# Reading mutations in a nanobody against ribosomal protein uL22

The target is bacterial large ribosomal subunit protein uL22.

Target sequence: MKAVARHVRIPPRKARLAIDLVRGKPVGEALVILQRLPNKSARIAKKVLESAVANAVHNDGLSPSVLYIERAYVDEGPRWKRILPKDRGRAFRILKRTSHITIELGIGAPQAQPRGRRARSTAASQQEEQK

Starting nanobody, numbered sequentially like the target: QVKLEESGGGLVQAGGSLRLSCAASGSTSSISNMGWFRQAPGKEREFVADIILGPDLTYYADSVKGRFTIYRDNYKNTVYLQMNSLKPEDTAVYYCNAHAFYPWRTYWGQGTQVTVSS

Computed backbone of the complex, before any changes:
């Protein structure tokens, strides 16, 4: 359950700041955190996370409530060359850094289900620790 | 602590509609998402719909997409599931759930029976 945004026009350091805030968190919490941040990195990270969640829901029939961000990382992408035209044929090159943002979801089953039919036996042993 | 109170279940004929409600009370400010699961006799509990309360993003199981709509009341901590074009296979006990962050916890309602007759 994975989504990748390639060639994002955000420096990797800025992208990592947003990703670090949500790594390891349940997807619901992560989406709320990213929604509240007013920067471009958070907006892009939120869209990548939305895509990963949509993939999990549509392809695997999973509820967002059992998903968490298992892995999240930023790779450096190619630098974009922007040429600003100037008089007399001289041009200036500006290098813009880009990022590849990857979010991978894992399943973190909630172990504190209410009175229901028997869950798998390994789930029952963790209910008492969630108070 | 969060308490969930479900309502709106009942008996309806195929093709009919019902609206389920789930009201959250208590320490609700940390709830990140609320949703619905259902469990038919002899089957495992399955996902139906979920809404992320900050951005109001909605998600649906394929079996109900286009027929069910989850939404919330901005004035109350209440989430609704509008169920249209009901089929006998939608018959189940419907459970509301809520996820809270910090600390991370999951809360469940008691369930409400929905029965769709053919």
């Amino acid at each position: 359950m994975k989504a990748v945004a390639r060639h994002v026009r955000i420096p990797p350091r800025k992208a990592r700041l947003a990703i670090d805030l949500v790594r390891g968190k349940p997807v619901g919490e992560a989406l709320v955190i990213l929604q509240r941040l007013p920067n471009k990195s958070a907006r892009i990270a939120k869209k990548v996370l939305e895509s990963a969640v949509a993939n999990a829901v549509h392809n695997d029939g999973l509820s967002p409530s059992v998903l968490y961000i298992e892995r999240a990382y930023v790779d450096e992408g190619p630098r974009w060359k922007r040429i600003l035209p100037k008089d007399r044929g001289r041009a200036f090159r500006i290098l813009k850094r880009t990022s590849h943002i990857t979010i991978e979801l894992g399943i973190g089953a909630p172990q504190a289900q209410p009175r229901g039919r028997r869950a798998r036996s390994t789930a029952a042993s963790q209910q008492e620790e969630q108070k | 602590q969060v308490k969930l109170e479900e309502s709106g279940g009942g008996l309806v004929q195929a093709g009919g509609s019902l609206r389920l409600s789930c009201a959250a009370s208590g320490s609700t400010s940390s709830i990140s998402n609320m949703g619905w699961f259902r469990q038919a006799p002899g089957k495992e509990r399955e996902f139906v719909a979920d809404i992320i309360l900050g951005p109001d993003l909605t998600y649906y199981a394929d079996s109900v997409k286009g027929r069910f709509t989850i939404y919330r009341d901005n004035y109350k901590n209440t989430v609704y599931l509008q169920m249209n074009s009901l089929k006998p296979e939608d018959t189940a006990v419907y459970y509301c759930n809520a996820h809270a962050f910090y600390p991370w916890r999951t809360y469940w309602g008691q369930g409400t029976q929905v029965t769709v007759s053919s």

Every structure and binding effect described here is a computational prediction, not a measurement.

## Design 1: W104F and R105H

If we make W104F and R105H in CDR3, do we lose predicted affinity?

Result: Yes, it falls sharply. In the starting design, our baseline, W104 rests against the target's loop prolines P26 and P110, while R105 has no steady partner. The mutant cannot be placed reliably, and this pair alone cannot tell us which mutation matters.

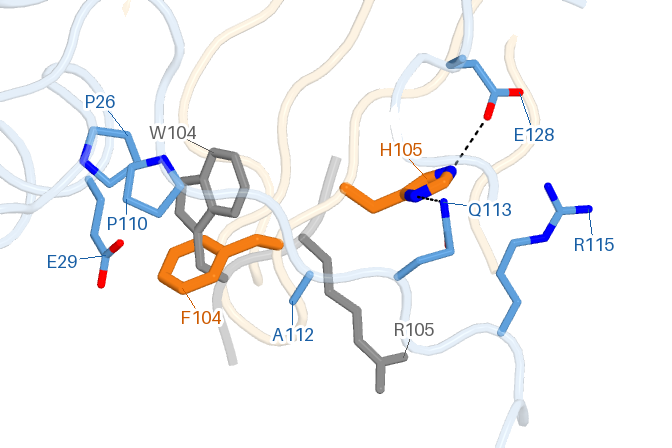
W104F and R105H near target P26, E29 and P110, with old side chains gray, new ones orange and target residues blue. Here and below, any dashes link polar atoms that lie close in one sampled model; a bond that most other predictions lack is treated as absent in the text.

## Design 2: W104F

Would W104F alone make predicted binding worse or better?

Result: Much worse. Again no dependable pose emerges, so R105H is not needed for the loss. Prolines stack well against aromatic rings, and in this version of CDR3, phenylalanine may offer them too little surface.

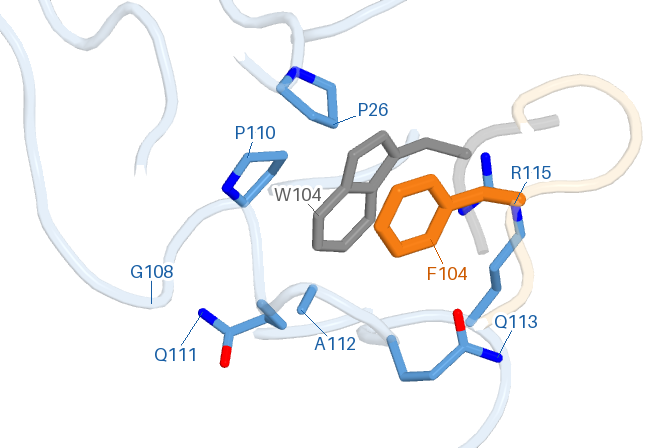
W104F with target P26, G108 and P110.

## Design 3: S32R and I52T

Does S32R in CDR1, with I52T in CDR2, make a better predicted binder?

Result: No, a far worse one. Both original residues lie against the target's helical G28, and I52 also meets its L31. The mutant's placement is uncertain. Arginine may crowd this close approach, and threonine offers less hydrophobic surface.

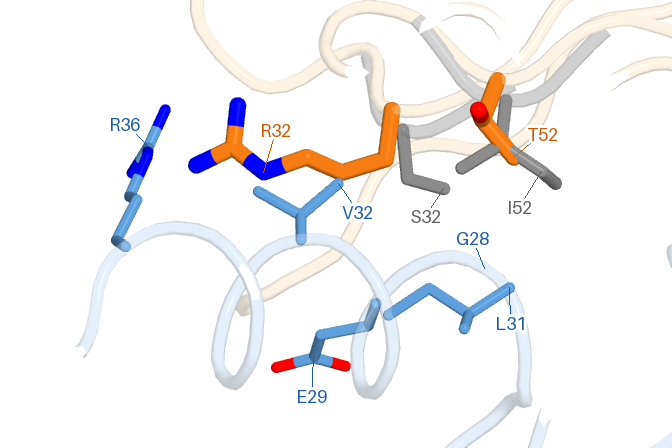
S32R and I52T, laid onto the baseline pose, with target G28, E29 and L31.

## Design 4: S32R and D50P

Suppose we introduce S32R with D50P in CDR2. What happens to predicted binding?

Result: It decreases. In the baseline, S32 contacts target G28 and D50 contacts target P64, but the mutant has no convincing pose. Proline could disturb the strand leading into the CDR2 loop, though arginine remains a suspect too.

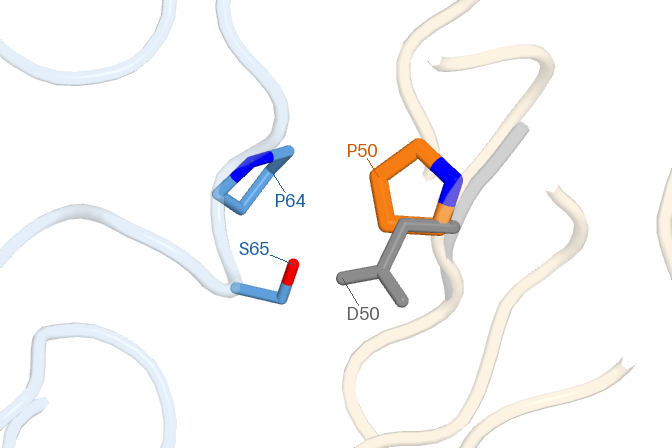
D50P, laid onto the baseline pose, with target P64 and S65.

## Design 5: L57Y and Y59R

Predicted gain, loss or no change from L57Y and Y59R in CDR2?

Result: A large loss. The binder's L57 sits against target L31 and E50, and Y59 covers the target's hydrophobic V53, V57 and P64. No reliable arrangement replaces these contacts. A charged arginine seems a poor match for that patch, although the bulkier tyrosine may contribute.

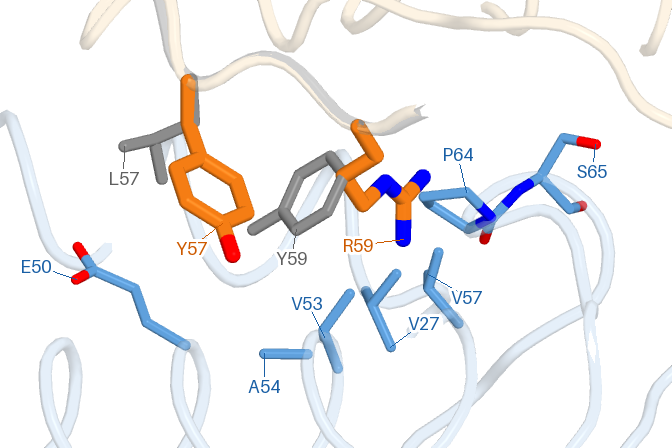
L57Y and Y59R, laid onto the baseline pose, with target E50, V53, V57 and P64.

## Design 6: G54N and L57Q

If we make G54N and L57Q in CDR2, do we lose predicted affinity?

Result: Yes, a great deal, and the pose becomes uncertain. G54 only grazes target V32, whereas L57 supplies hydrophobic contact with target L31. Polar glutamine may weaken that contact, or the loop may need glycine's flexibility.

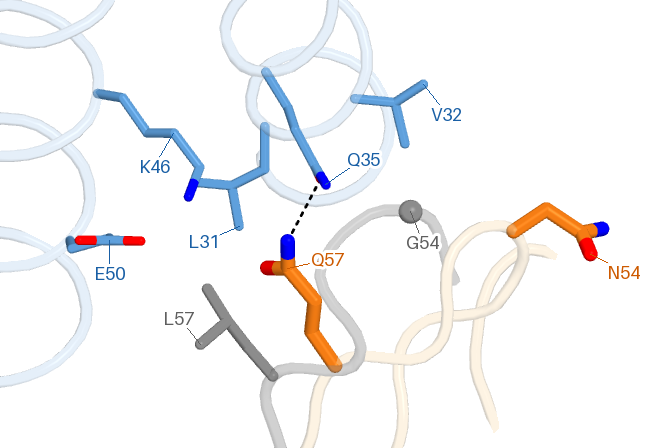
G54N and L57Q with target L31, V32 and E50.

## Design 7: L57Q and H99Y

Would L57Q, paired with H99Y in CDR3, make predicted binding worse or better?

Result: Worse. The baseline's H99 leans on target S65 and hydrogen-bonds to its backbone. Tyrosine might not reproduce that geometry, but with L57 also replaced and no trustworthy pose, the cause stays open.

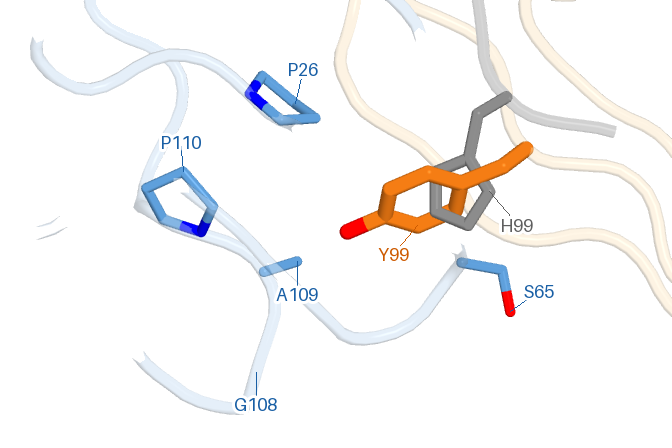
H99Y with target P26, S65 and P110.

## Design 8: S32A and R105L

Do S32A and R105L make a better predicted binder?

Result: No, a worse one. Alanine removes the hydroxyl beside target G28, and leucine replaces a charge that has no steady target partner. The mutant cannot be positioned with confidence, and the old contacts do little to explain why.

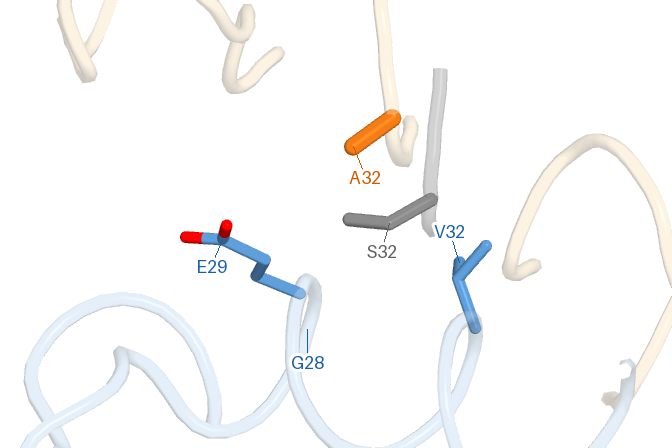
S32A with target G28, E29 and V32.

## Design 9: Y102G and W104F

Suppose we introduce Y102G and W104F, both in CDR3. What happens to predicted binding?

Result: It increases greatly, and this becomes the baseline. Y102 had no steady contact, while G102 brushes target E29. F104 gives up tryptophan's hold on the target prolines. The pose shifts, bringing the binder's S32 against E29, H99 against P26 and F101 against V32.

Since W104F alone fares badly, Y102G makes the difference in this pairing, perhaps by letting the loop settle differently. Y102G is not tested by itself.

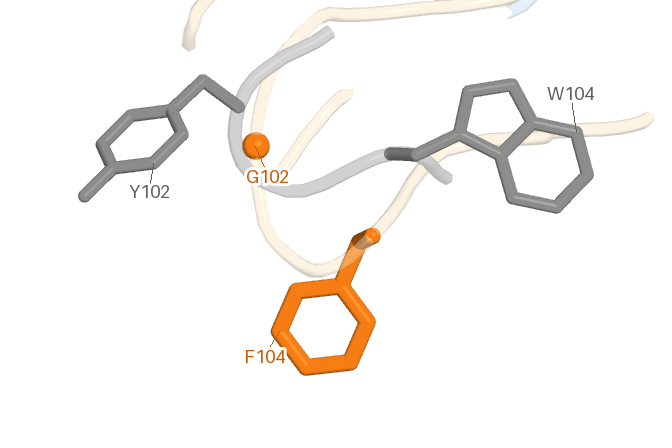
Y102G and W104F, with the old binder laid onto the new pose and no target residue close enough to draw.

## Design 10: H99K and R105H

Predicted gain, loss or no change from H99K and R105H?

Result: A gain, and both mutations join the baseline. K99 keeps histidine's contact with target P26 and also reaches S65, while H105 drops arginine's faint touch on P26 and E29. The pose moves again: framework F47 gains target L62, and the binder's S32 leaves E29. Lysine's flexible reach may help, but neither mutation is isolated.

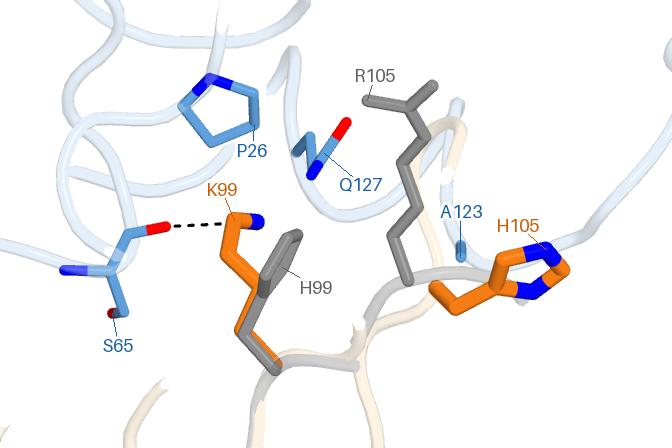
H99K and R105H, with the old binder laid onto the new pose, near target P26 and S65.

## Design 11: P55A and Y59S

If we make P55A and Y59S in CDR2, do we lose predicted affinity?

Result: Yes, it drops steeply. P55 nestles against the target's helical Q35 and K46, and Y59 spans its V53, V57 and P64. With both side chains trimmed, no dependable pose remains. Lost loop rigidity and lost hydrophobic cover are both plausible causes.

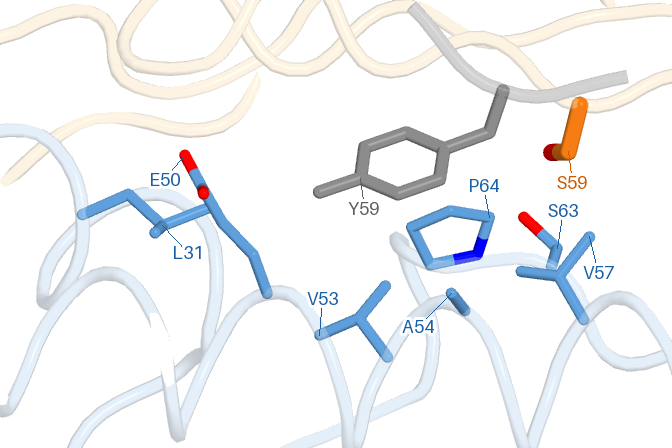
Y59S with target V53, V57 and P64.

## Design 12: T106S

Would T106S in CDR3 make predicted binding worse or better?

Result: Better, so it enters the baseline. T106 has no steady contact, and S106 only skims target S65. Meanwhile, target P26 loses the binder's K99 and gains its F104. The benefit is probably indirect, as removing a methyl group may let the loop seat its aromatic ring.

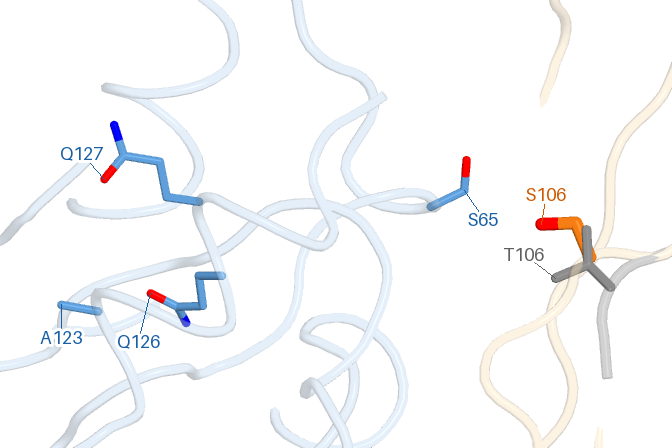
T106S with target S65, A123, Q126 and Q127.

## Design 13: P55L

Does P55L make a better predicted binder?

Result: No, a much worse one. Leucine keeps target Q35 but trades K46 for L31, and the binder's K99 slips from target S65 to P26. The new hydrophobic contact looks attractive, yet proline's compact, rigid shape may matter more.

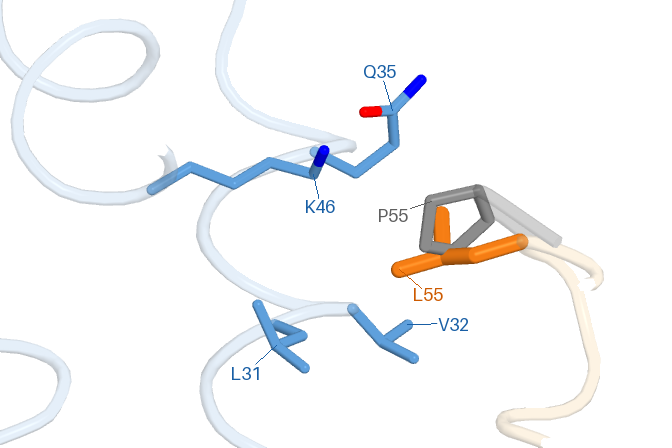
P55L with target L31, Q35 and K46.

## Design 14: G54E

Suppose we introduce G54E. What happens to predicted binding?

Result: It decreases. Glycine has no steady contact here, whereas glutamate meets target V32 and R36 and forms a salt bridge with the latter. However, the binder's I52 loses target G28. An exposed salt bridge may be too weak to repay a disturbed CDR2 loop.

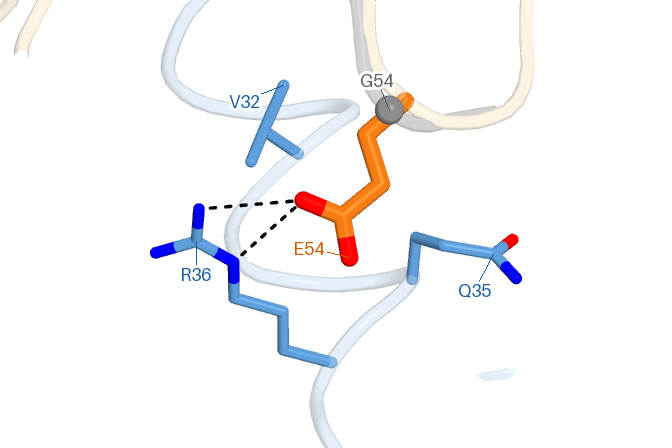
G54E, with the old binder laid onto the new pose, near target V32, Q35 and R36.

## Design 15: I52R and F104V

Predicted gain, loss or no change from I52R and F104V?

Result: A large loss, with no credible pose. I52 fits against target G28 and L31, and F104 now lies among target P26, Y68, A109 and P110. Arginine brings charge to one nonpolar site and valine removes the ring from the other, so either could be responsible.

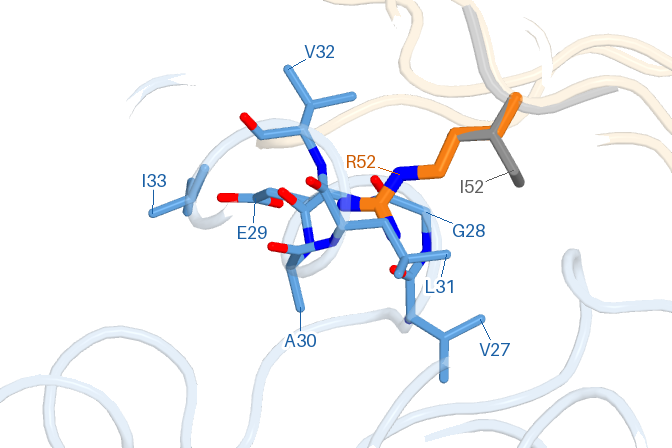
I52R, laid onto the baseline pose, with target G28, L31 and V32.

## Design 16: Y59A

If we make Y59A alone, do we lose predicted affinity?

Result: Yes, heavily. Alanine still touches target V57 and P64 but misses V53. The binder's L57 also loses target L31, and its N97 loses a hydrogen bond to target S65. Tyrosine appears both to fill its own patch and to steady other contacts.

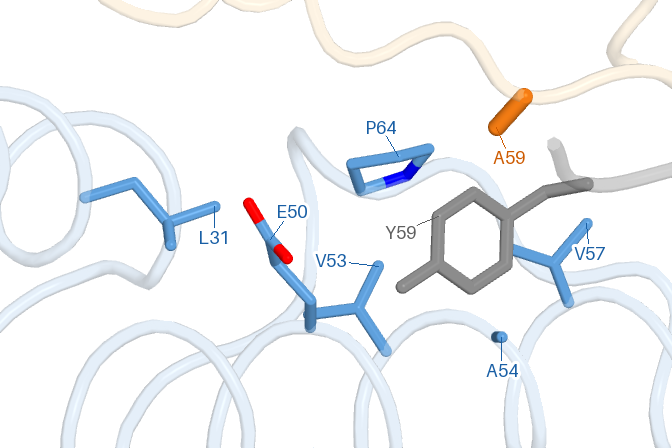
Y59A with target V53, V57 and P64.

## Design 17: Y59T

Would Y59T make predicted binding worse or better?

Result: Far worse. Threonine likewise keeps target V57 and P64 without reaching V53. The binder's P55 swaps target Q35 for L31, its L57 loses L31, and its F47 loses L62. A hydroxyl on a short side chain seems no substitute for the ring's reach.

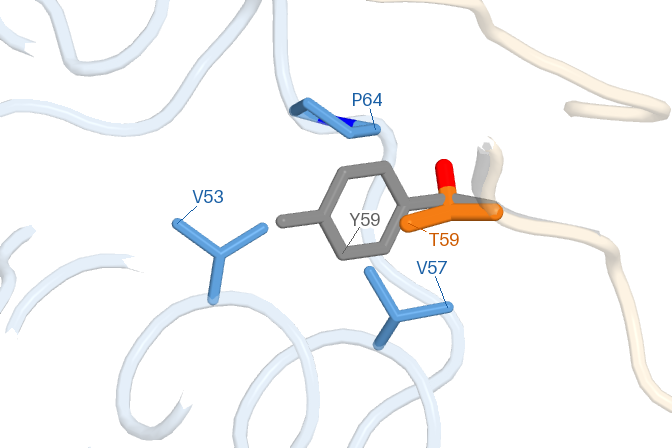
Y59T, with the old binder laid onto the new pose, near target V53, V57 and P64.

## Design 18: K99H and F101S

Do K99H and F101S in CDR3 make a better predicted binder?

Result: No, a far worse one. Histidine loses lysine's packing and backbone hydrogen bond with target S65, and S101 keeps target E29 but loses V32. The binder's N97 also releases S65, and F104 leaves target Y68 and A109. CDR3 seems to loosen broadly, though we cannot divide the blame.

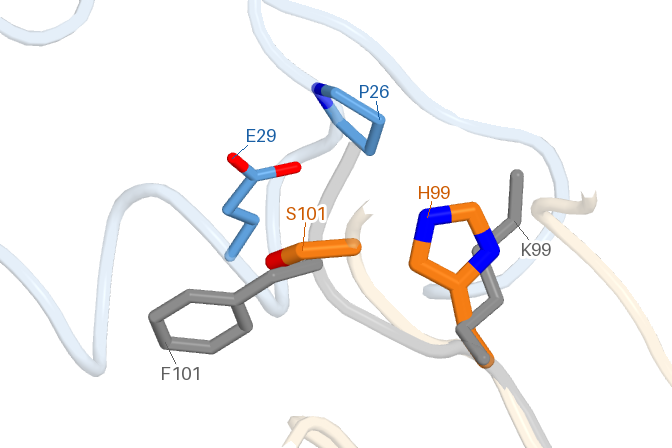
K99H and F101S, with the old binder laid onto the new pose, near target P26 and E29.

## What this target wants

The best is design 12, which carries H99K, Y102G, W104F, R105H and T106S. It has a confidently modelled interface and is predicted to bind far better than the start.

Its sequence: QVKLEESGGGLVQAGGSLRLSCAASGSTSSISNMGWFRQAPGKEREFVADIILGPDLTYYADSVKGRFTIYRDNYKNTVYLQMNSLKPEDTAVYYCNAKAFGPFHSYWGQGTQVTVSS

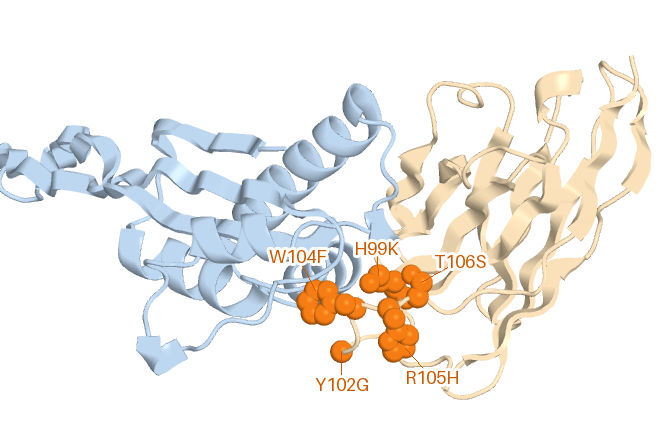
The whole final complex, with the target pale blue, the binder pale orange and mutated side chains as orange spheres.

The predictions favor leaving CDR2 intact against the target's helices. The clearest case is a large aromatic, Y59, over target V53, V57 and P64. Compact P55 suits target Q35 and K46, and G54 does better than glutamate. Hydrophobic I52 and L57 flank target L31, though they are only changed alongside other mutations, as are S32 beside target G28 and D50 beside P64. Framework F37 and F47, never mutated, cover the target around S63.

In CDR3, the predictions favor small residues at 102 and 106, with G102's backbone hydrogen-bonding to target E29. In that setting, aromatic F101 lies on target E29 and V32, aromatic F104 meets P26, Y68, A109 and P110, and polar N97 and K99 hydrogen-bond to S65.

They argue against shrinking Y59, enlarging positions 54 or 55 to gain a contact, and making W104F without the accompanying change in the loop.